The target was a putative lipoprotein from Cellvibrionales.

Target sequence: MRKHRAITMLLAAISWSCSSQLHADCLAPDAVLKLDATYEEALRIGDVKLLDSLLAPEYSWVHNLASLTEDKTGLLARLQKPGEIPKARRSHDIRSHRLGDTVVLQGLSSVEKWNPDGKTYRTSRYQFMRTYVRVGETCQLLGVQTMKVWSSDGQ

Starting binder sequence: GETPREELDRAKVEDELDLVDILLDNFLKTDPAAAGLSEERLAELRAELVAAVYRVLRRFRGRAWSDEINEALVAAIRAVLRRWARQ

All the structures and outcomes here came from computational prediction, not from experiment.

## Mutant 1: position 15

We began on the binder's first helix with aspartate 15 to glutamate. The aspartate had formed salt bridges with target Lys113 and Arg122.

Predicted binding was much stronger, and this mutant became the baseline. The glutamate kept both bridges and also packed against Lys113. Its extra methylene may have suited this pose, although contacts elsewhere changed too.

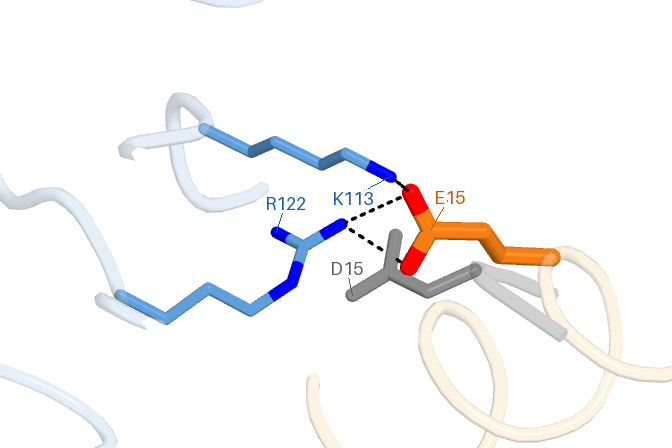
Aspartate 15 to glutamate beside target Lys113 and Arg122, with the old side chain gray, the new one orange and target residues blue. In every panel, a dashed line is a polar contact in that particular model; only those that persist from model to model count as bonds in the text.

## Mutant 2: positions 23, 24 and 70

Next came leucine 23 to glutamate, leucine 24 to phenylalanine and, on the third helix, asparagine 70 to valine. Both leucines had rested on target Leu68, with Leu23 also reaching His63 and Glu70. The asparagine had hydrogen-bonded to the backbone of target Ala66.

Predicted affinity decreased sharply, and no reliable pose emerged. An acid near target Glu70 could have been repelled, and valine has no hydrogen-bonding side chain, but we could not separate the three effects.

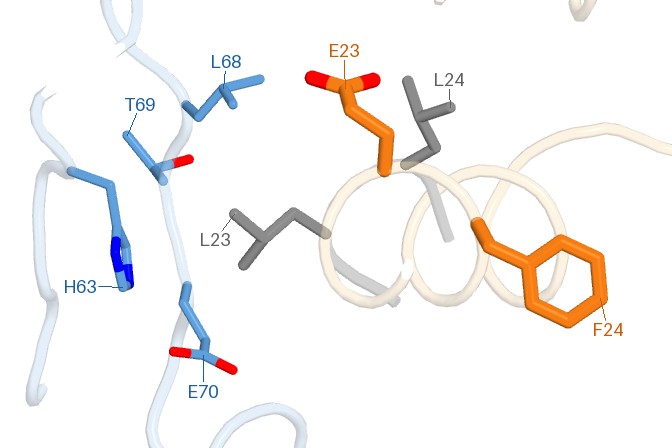
Leucine 23 to glutamate and leucine 24 to phenylalanine, with target His63, Leu68, Thr69 and Glu70.

## Mutant 3: positions 12, 16 and 22

Here we had lysine 12 to tyrosine, glutamate 16 to threonine and isoleucine 22 to glutamate. On the target, the lysine had paired with Asp153 and leaned on Arg122, the glutamate had grazed Leu65 and Lys148, and the isoleucine had packed against Arg78.

This mutant was predicted to bind far worse and could not be placed with confidence. Losing a salt bridge while charging a nonpolar contact was a plausible cause.

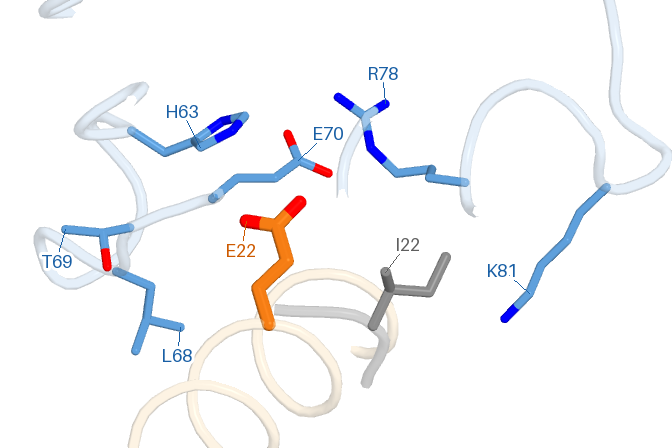
Isoleucine 22 to glutamate, overlaid on the earlier pose near target His63, Leu68, Glu70 and Arg78.

## Mutant 4: positions 15, 22 and 26

This one combined glutamate 15 to aspartate, isoleucine 22 to methionine and asparagine 26 to tyrosine. The glutamate had bridged target Lys113 and Arg122, the isoleucine had met Arg78, and the asparagine had brushed Thr69, Glu70 and Asp71.

The predicted effect was strongly negative. Asp15 kept both bridges, Met22 moved onto target Leu68 and Glu70, and Tyr26 found no lasting partner. Binder Lys12 and Leu19 each lost packing against a target arginine, which may have contributed.

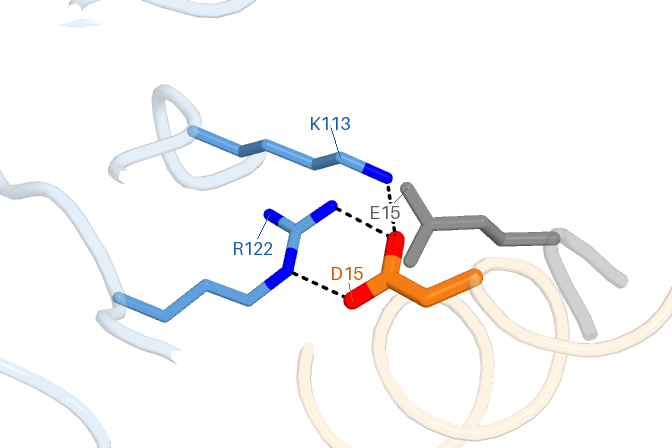
Glutamate 15 to aspartate, with target Lys113 and Arg122.

## Mutant 5: positions 7 and 70

Now consider glutamate 7 to methionine with asparagine 70 to tyrosine. The glutamate had lain against target Pro116, and the asparagine had bonded to the backbone of target Ala66.

The pair was predicted to diminish binding greatly, leaving no dependable pose. Perhaps a large ring could not stand in for a small amide against the target's loop, though the methionine may have shared the blame.

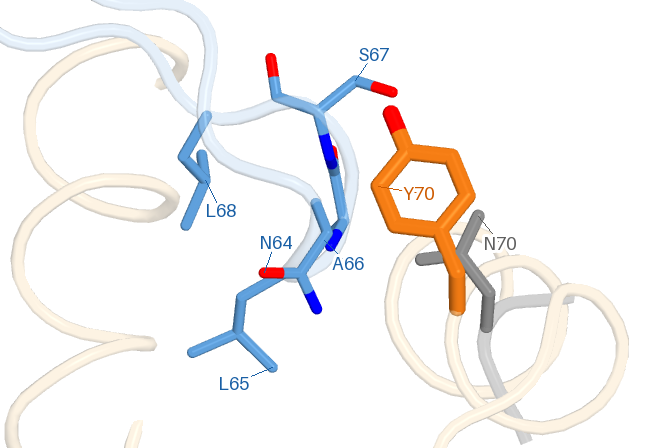
Asparagine 70 to tyrosine, overlaid on the earlier pose beside target Asn64, Leu65 and Ala66.

## Mutant 6: positions 15 and 22

Glutamate 15 to aspartate returned, this time with isoleucine 22 to valine. The old residues had engaged target Lys113 and Arg122, and target Arg78, respectively.

Predicted affinity increased, and both replacements entered the baseline. The pose shifted: Val22 settled on target His63 and Glu70, while Asp15 kept its bridges and packed on Arg122. New hydrogen bonds linked binder Ala11's backbone to target Arg122, and binder Trp65 to target Lys148's backbone. The smaller valine may have allowed this seating, and the preferred acid at 15 seemed to depend on its neighbours.

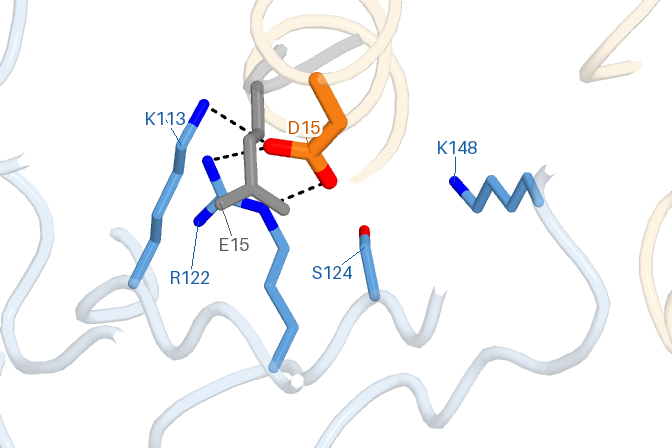
Glutamate 15 to aspartate near target Lys113 and Arg122, with the old binder overlaid on the new pose.

## Mutant 7: positions 7, 11 and 70

We then saw glutamate 7 to leucine, alanine 11 to glutamate and asparagine 70 to phenylalanine. The first two had touched target Pro116, with the alanine's backbone bonding to Arg122. The asparagine now lay on target Asn64 and bonded to the backbone of Lys148.

Predicted binding was far weaker, with no trustworthy pose. Crowding at 11 or a lost hydrogen bond at 70 could each have been responsible.

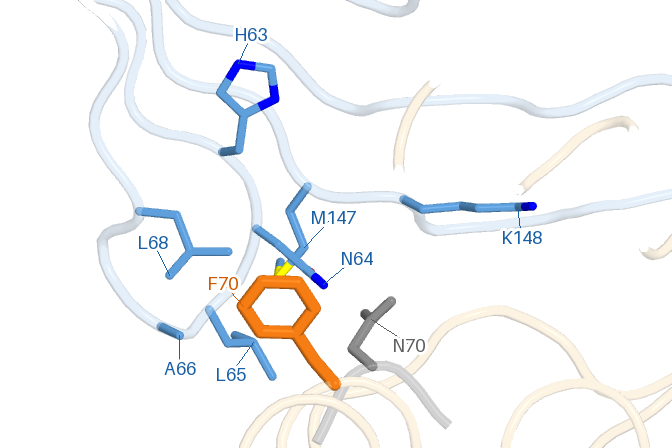
Asparagine 70 to phenylalanine, overlaid on the earlier pose near target Asn64, Met147 and Lys148.

## Mutant 8: position 40

Over on the second helix came glutamate 40 to alanine. The glutamate had made no persistent contact with the target.

The mutant was predicted to bind worse. The alanine made no steady contact either, yet binder Ala11 lost its bond to target Arg122. The contacts did not explain how.

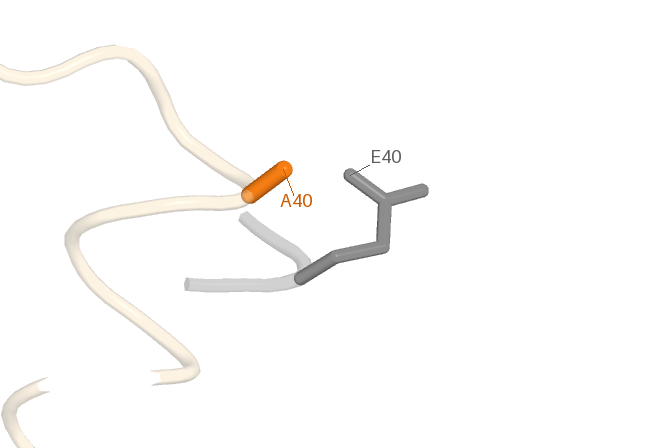
Glutamate 40 to alanine, with the old binder overlaid on the new pose and no target residue near enough to draw.

## Mutant 9: position 23

Another single replacement was leucine 23 to glutamine. The leucine had packed against target Leu68.

Predicted affinity decreased substantially. The glutamine kept that contact and even bonded to the backbone of target Thr69. But the pose moved, and binder Ala11 and Asp15 lost their hydrogen bond and packing, respectively, with target Arg122. In this setting, the new bond apparently did not repay those losses.

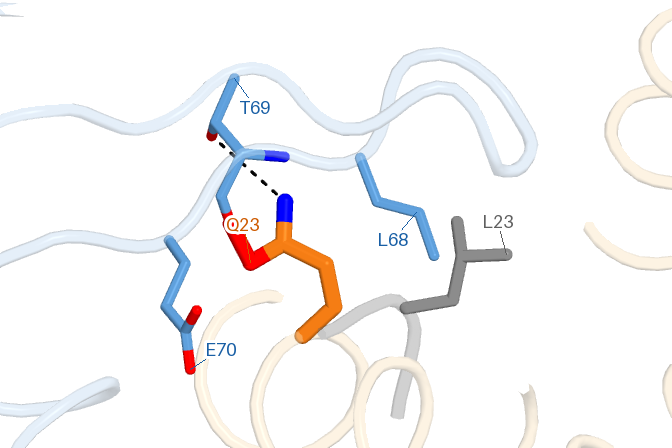
Leucine 23 to glutamine, with target Leu68, Thr69 and Glu70.

## Mutant 10: positions 16 and 21

Glutamate 16 to aspartate was paired with aspartate 21 to phenylalanine. The glutamate had formed a salt bridge with target Lys148, while the aspartate had only skimmed Arg78.

The predicted effect was large and negative. Asp16 kept the bridge, and Phe21 found no steady partner. The binder shifted, gaining packing through Leu19 but losing some contacts with target Arg122 and Asp153. Possibly the shorter acid pulled the helix out of position.

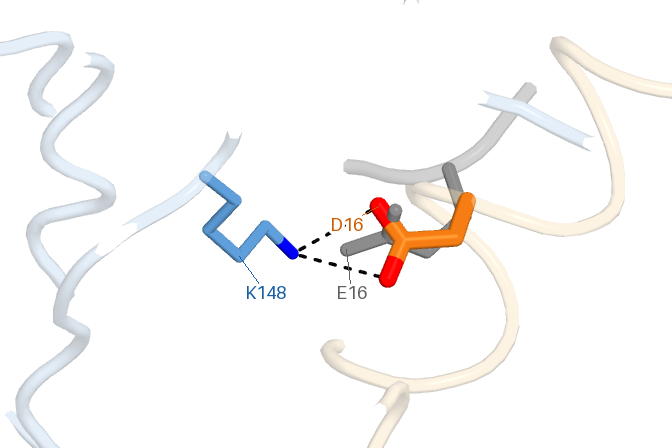
Glutamate 16 to aspartate, with target Lys148.

## Mutant 11: positions 23, 25 and 71

Leucine 23 to glutamine appeared again, alongside aspartate 25 to arginine and glutamate 71 to leucine. The leucine had touched target Leu68, the glutamate had touched Leu65, and the aspartate had lacked a stable partner.

Together they were predicted to boost binding, and all three joined the baseline. Gln23 stayed on target Leu68, Arg25 reached Thr73 and Gly74, and Leu71 just grazed Leu65. Binder Asn26 gained a bond to target Thr69's backbone, and binder Lys29 paired with target Asp71. Since glutamine alone had been unfavorable, its companions probably compensated, perhaps by extending the interface along the helix.

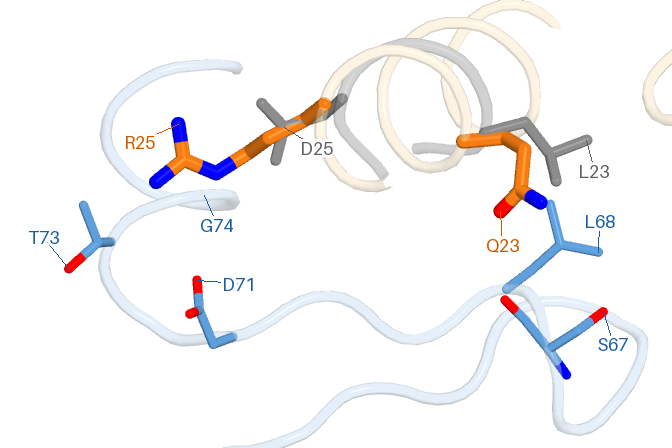
Leucine 23 to glutamine and aspartate 25 to arginine, with target Leu68, Asp71, Thr73 and Gly74.

## Mutant 12: positions 8, 11 and 29

Take next leucine 8 to phenylalanine, alanine 11 to methionine and lysine 29 to glutamate. On the target, the leucine had packed on Asp153, the alanine had met Pro116 and Arg122, and the lysine had paired with Asp71.

Predicted binding was much weaker. Phe8 stayed on target Asp153, and Met11 packed more widely but lost the backbone bond to Arg122. Glu29 now faced target Asp71, likely turning attraction into repulsion.

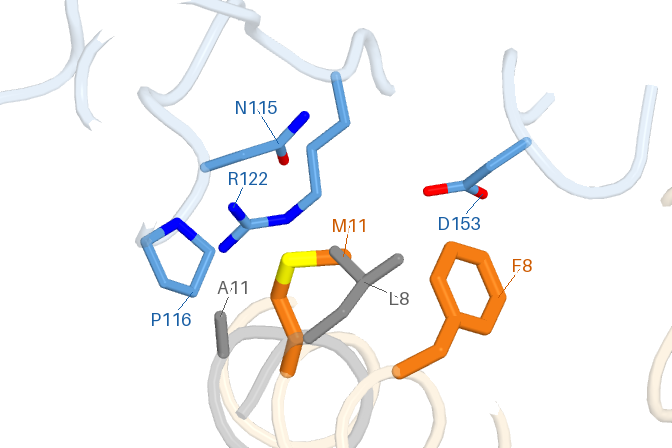
Alanine 11 to methionine and leucine 8 to phenylalanine, with target Asn115, Pro116, Arg122 and Asp153.

## Mutant 13: positions 11, 12 and 16

This mutant carried alanine 11 to arginine, lysine 12 to leucine and glutamate 16 to arginine. The alanine had contacted target Pro116 and Arg122, while the lysine and glutamate had bridged to Asp153 and Lys148, respectively.

It was predicted to bind far worse. Arg11 took over the bridge to target Asp153 but sat near Arg122, Leu12 moved to Gln155, and Arg16 confronted Lys148. Two new pairings of positive charges probably outweighed the gains.

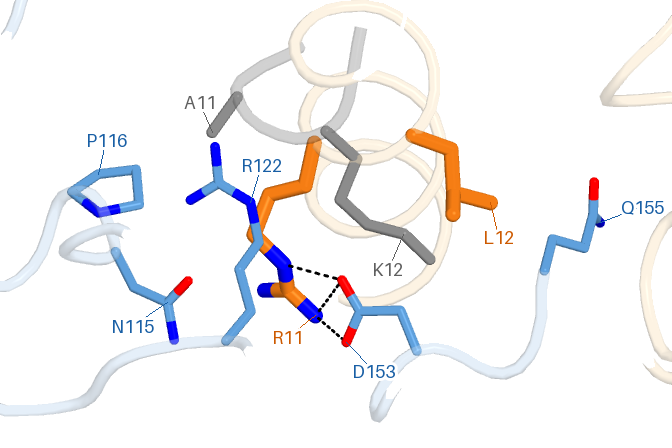
Alanine 11 to arginine and lysine 12 to leucine, with target Arg122, Asp153 and Gln155.

## Mutant 14: positions 5 and 25

Here the replacements were arginine 5 to tyrosine and arginine 25 to leucine. The first arginine had paired with target Asp153, and the second had lain across Thr73 and Gly74.

Predicted affinity decreased. Tyr5 held no steady contact, and Leu25 scarcely reached target Gly74. Lost charge at one site and lost length at the other may both have mattered.

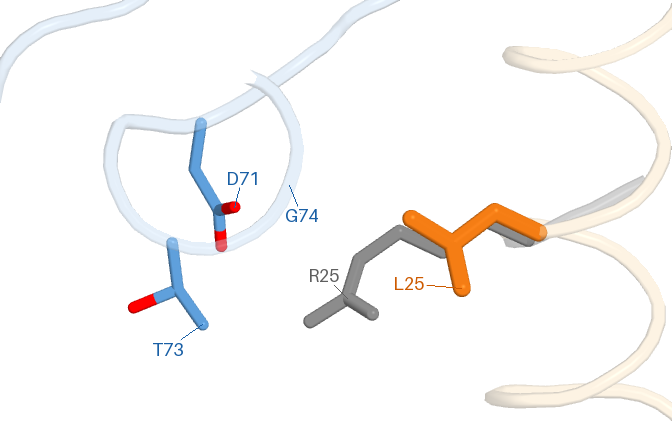
Arginine 25 to leucine, with target Asp71, Thr73 and Gly74.

## Mutant 15: positions 14, 19 and 70

Then came glutamate 14 to proline, leucine 19 to glutamate and asparagine 70 to isoleucine. On the target, the glutamate had brushed Lys113, the leucine had packed on His63 and Leu68, and the asparagine had touched Met147 and bonded with Asn64 and Lys148.

The predicted effect was severely negative, and no convincing pose remained. Proline could have disrupted the helix, glutamate charged a nonpolar contact, and isoleucine removed the amide; any might have sufficed.

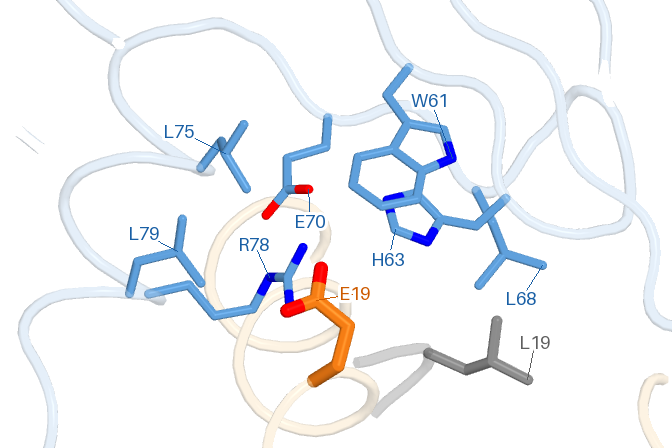
Leucine 19 to glutamate, overlaid on the earlier pose near target His63, Leu68, Glu70 and Arg78.

## What the target wanted

The best design was mutant 11, predicted to bind far better than the start. It differed by Val22, Gln23, Arg25 and Leu71.

Final binder sequence: GETPREELDRAKVEDELDLVDVQLRNFLKTDPAAAGLSEERLAELRAELVAAVYRVLRRFRGRAWSDEINLALVAAIRAVLRRWARQ

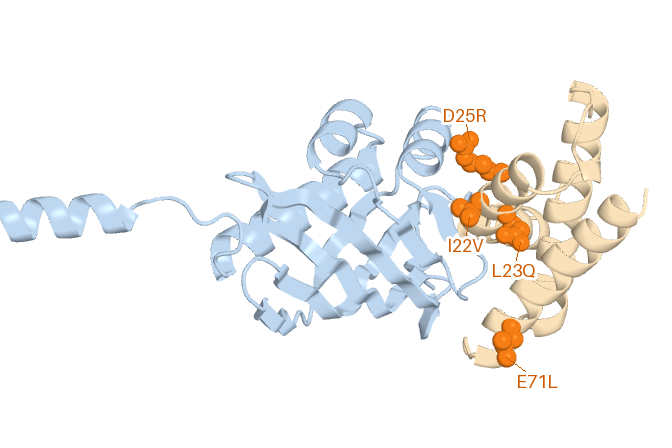
The final complex, with the target pale blue, the binder pale orange and side chains that differ from the start as orange spheres.

So what did the predictions favor? Along the binder's first helix, they favored matched charges: Arg5 and Lys12 for target Asp153, an acid at 15 for Lys113 and Arg122, Glu16 for Lys148, and Lys29 for Asp71. They favored a small Ala11 beside target Pro116, nonpolar Leu19 and Val22 over His63 and Leu68, and a long Arg25 reaching Thr73 and Gly74. Beyond that helix, binder Trp65 and Asn70 hydrogen-bonded to the backbone of target Lys148, while binder Val74 covered target Asn64, Leu65 and Leu68.

The predictions argued against facing like charges, acids at binder positions 19, 22 and 23, larger residues at 11, and hydrophobic or aromatic substitutes for Asn70. Those warnings came from combined replacements, so each was an inference. Gln23 was favored only in company, a reminder that a side chain had to suit the whole pose.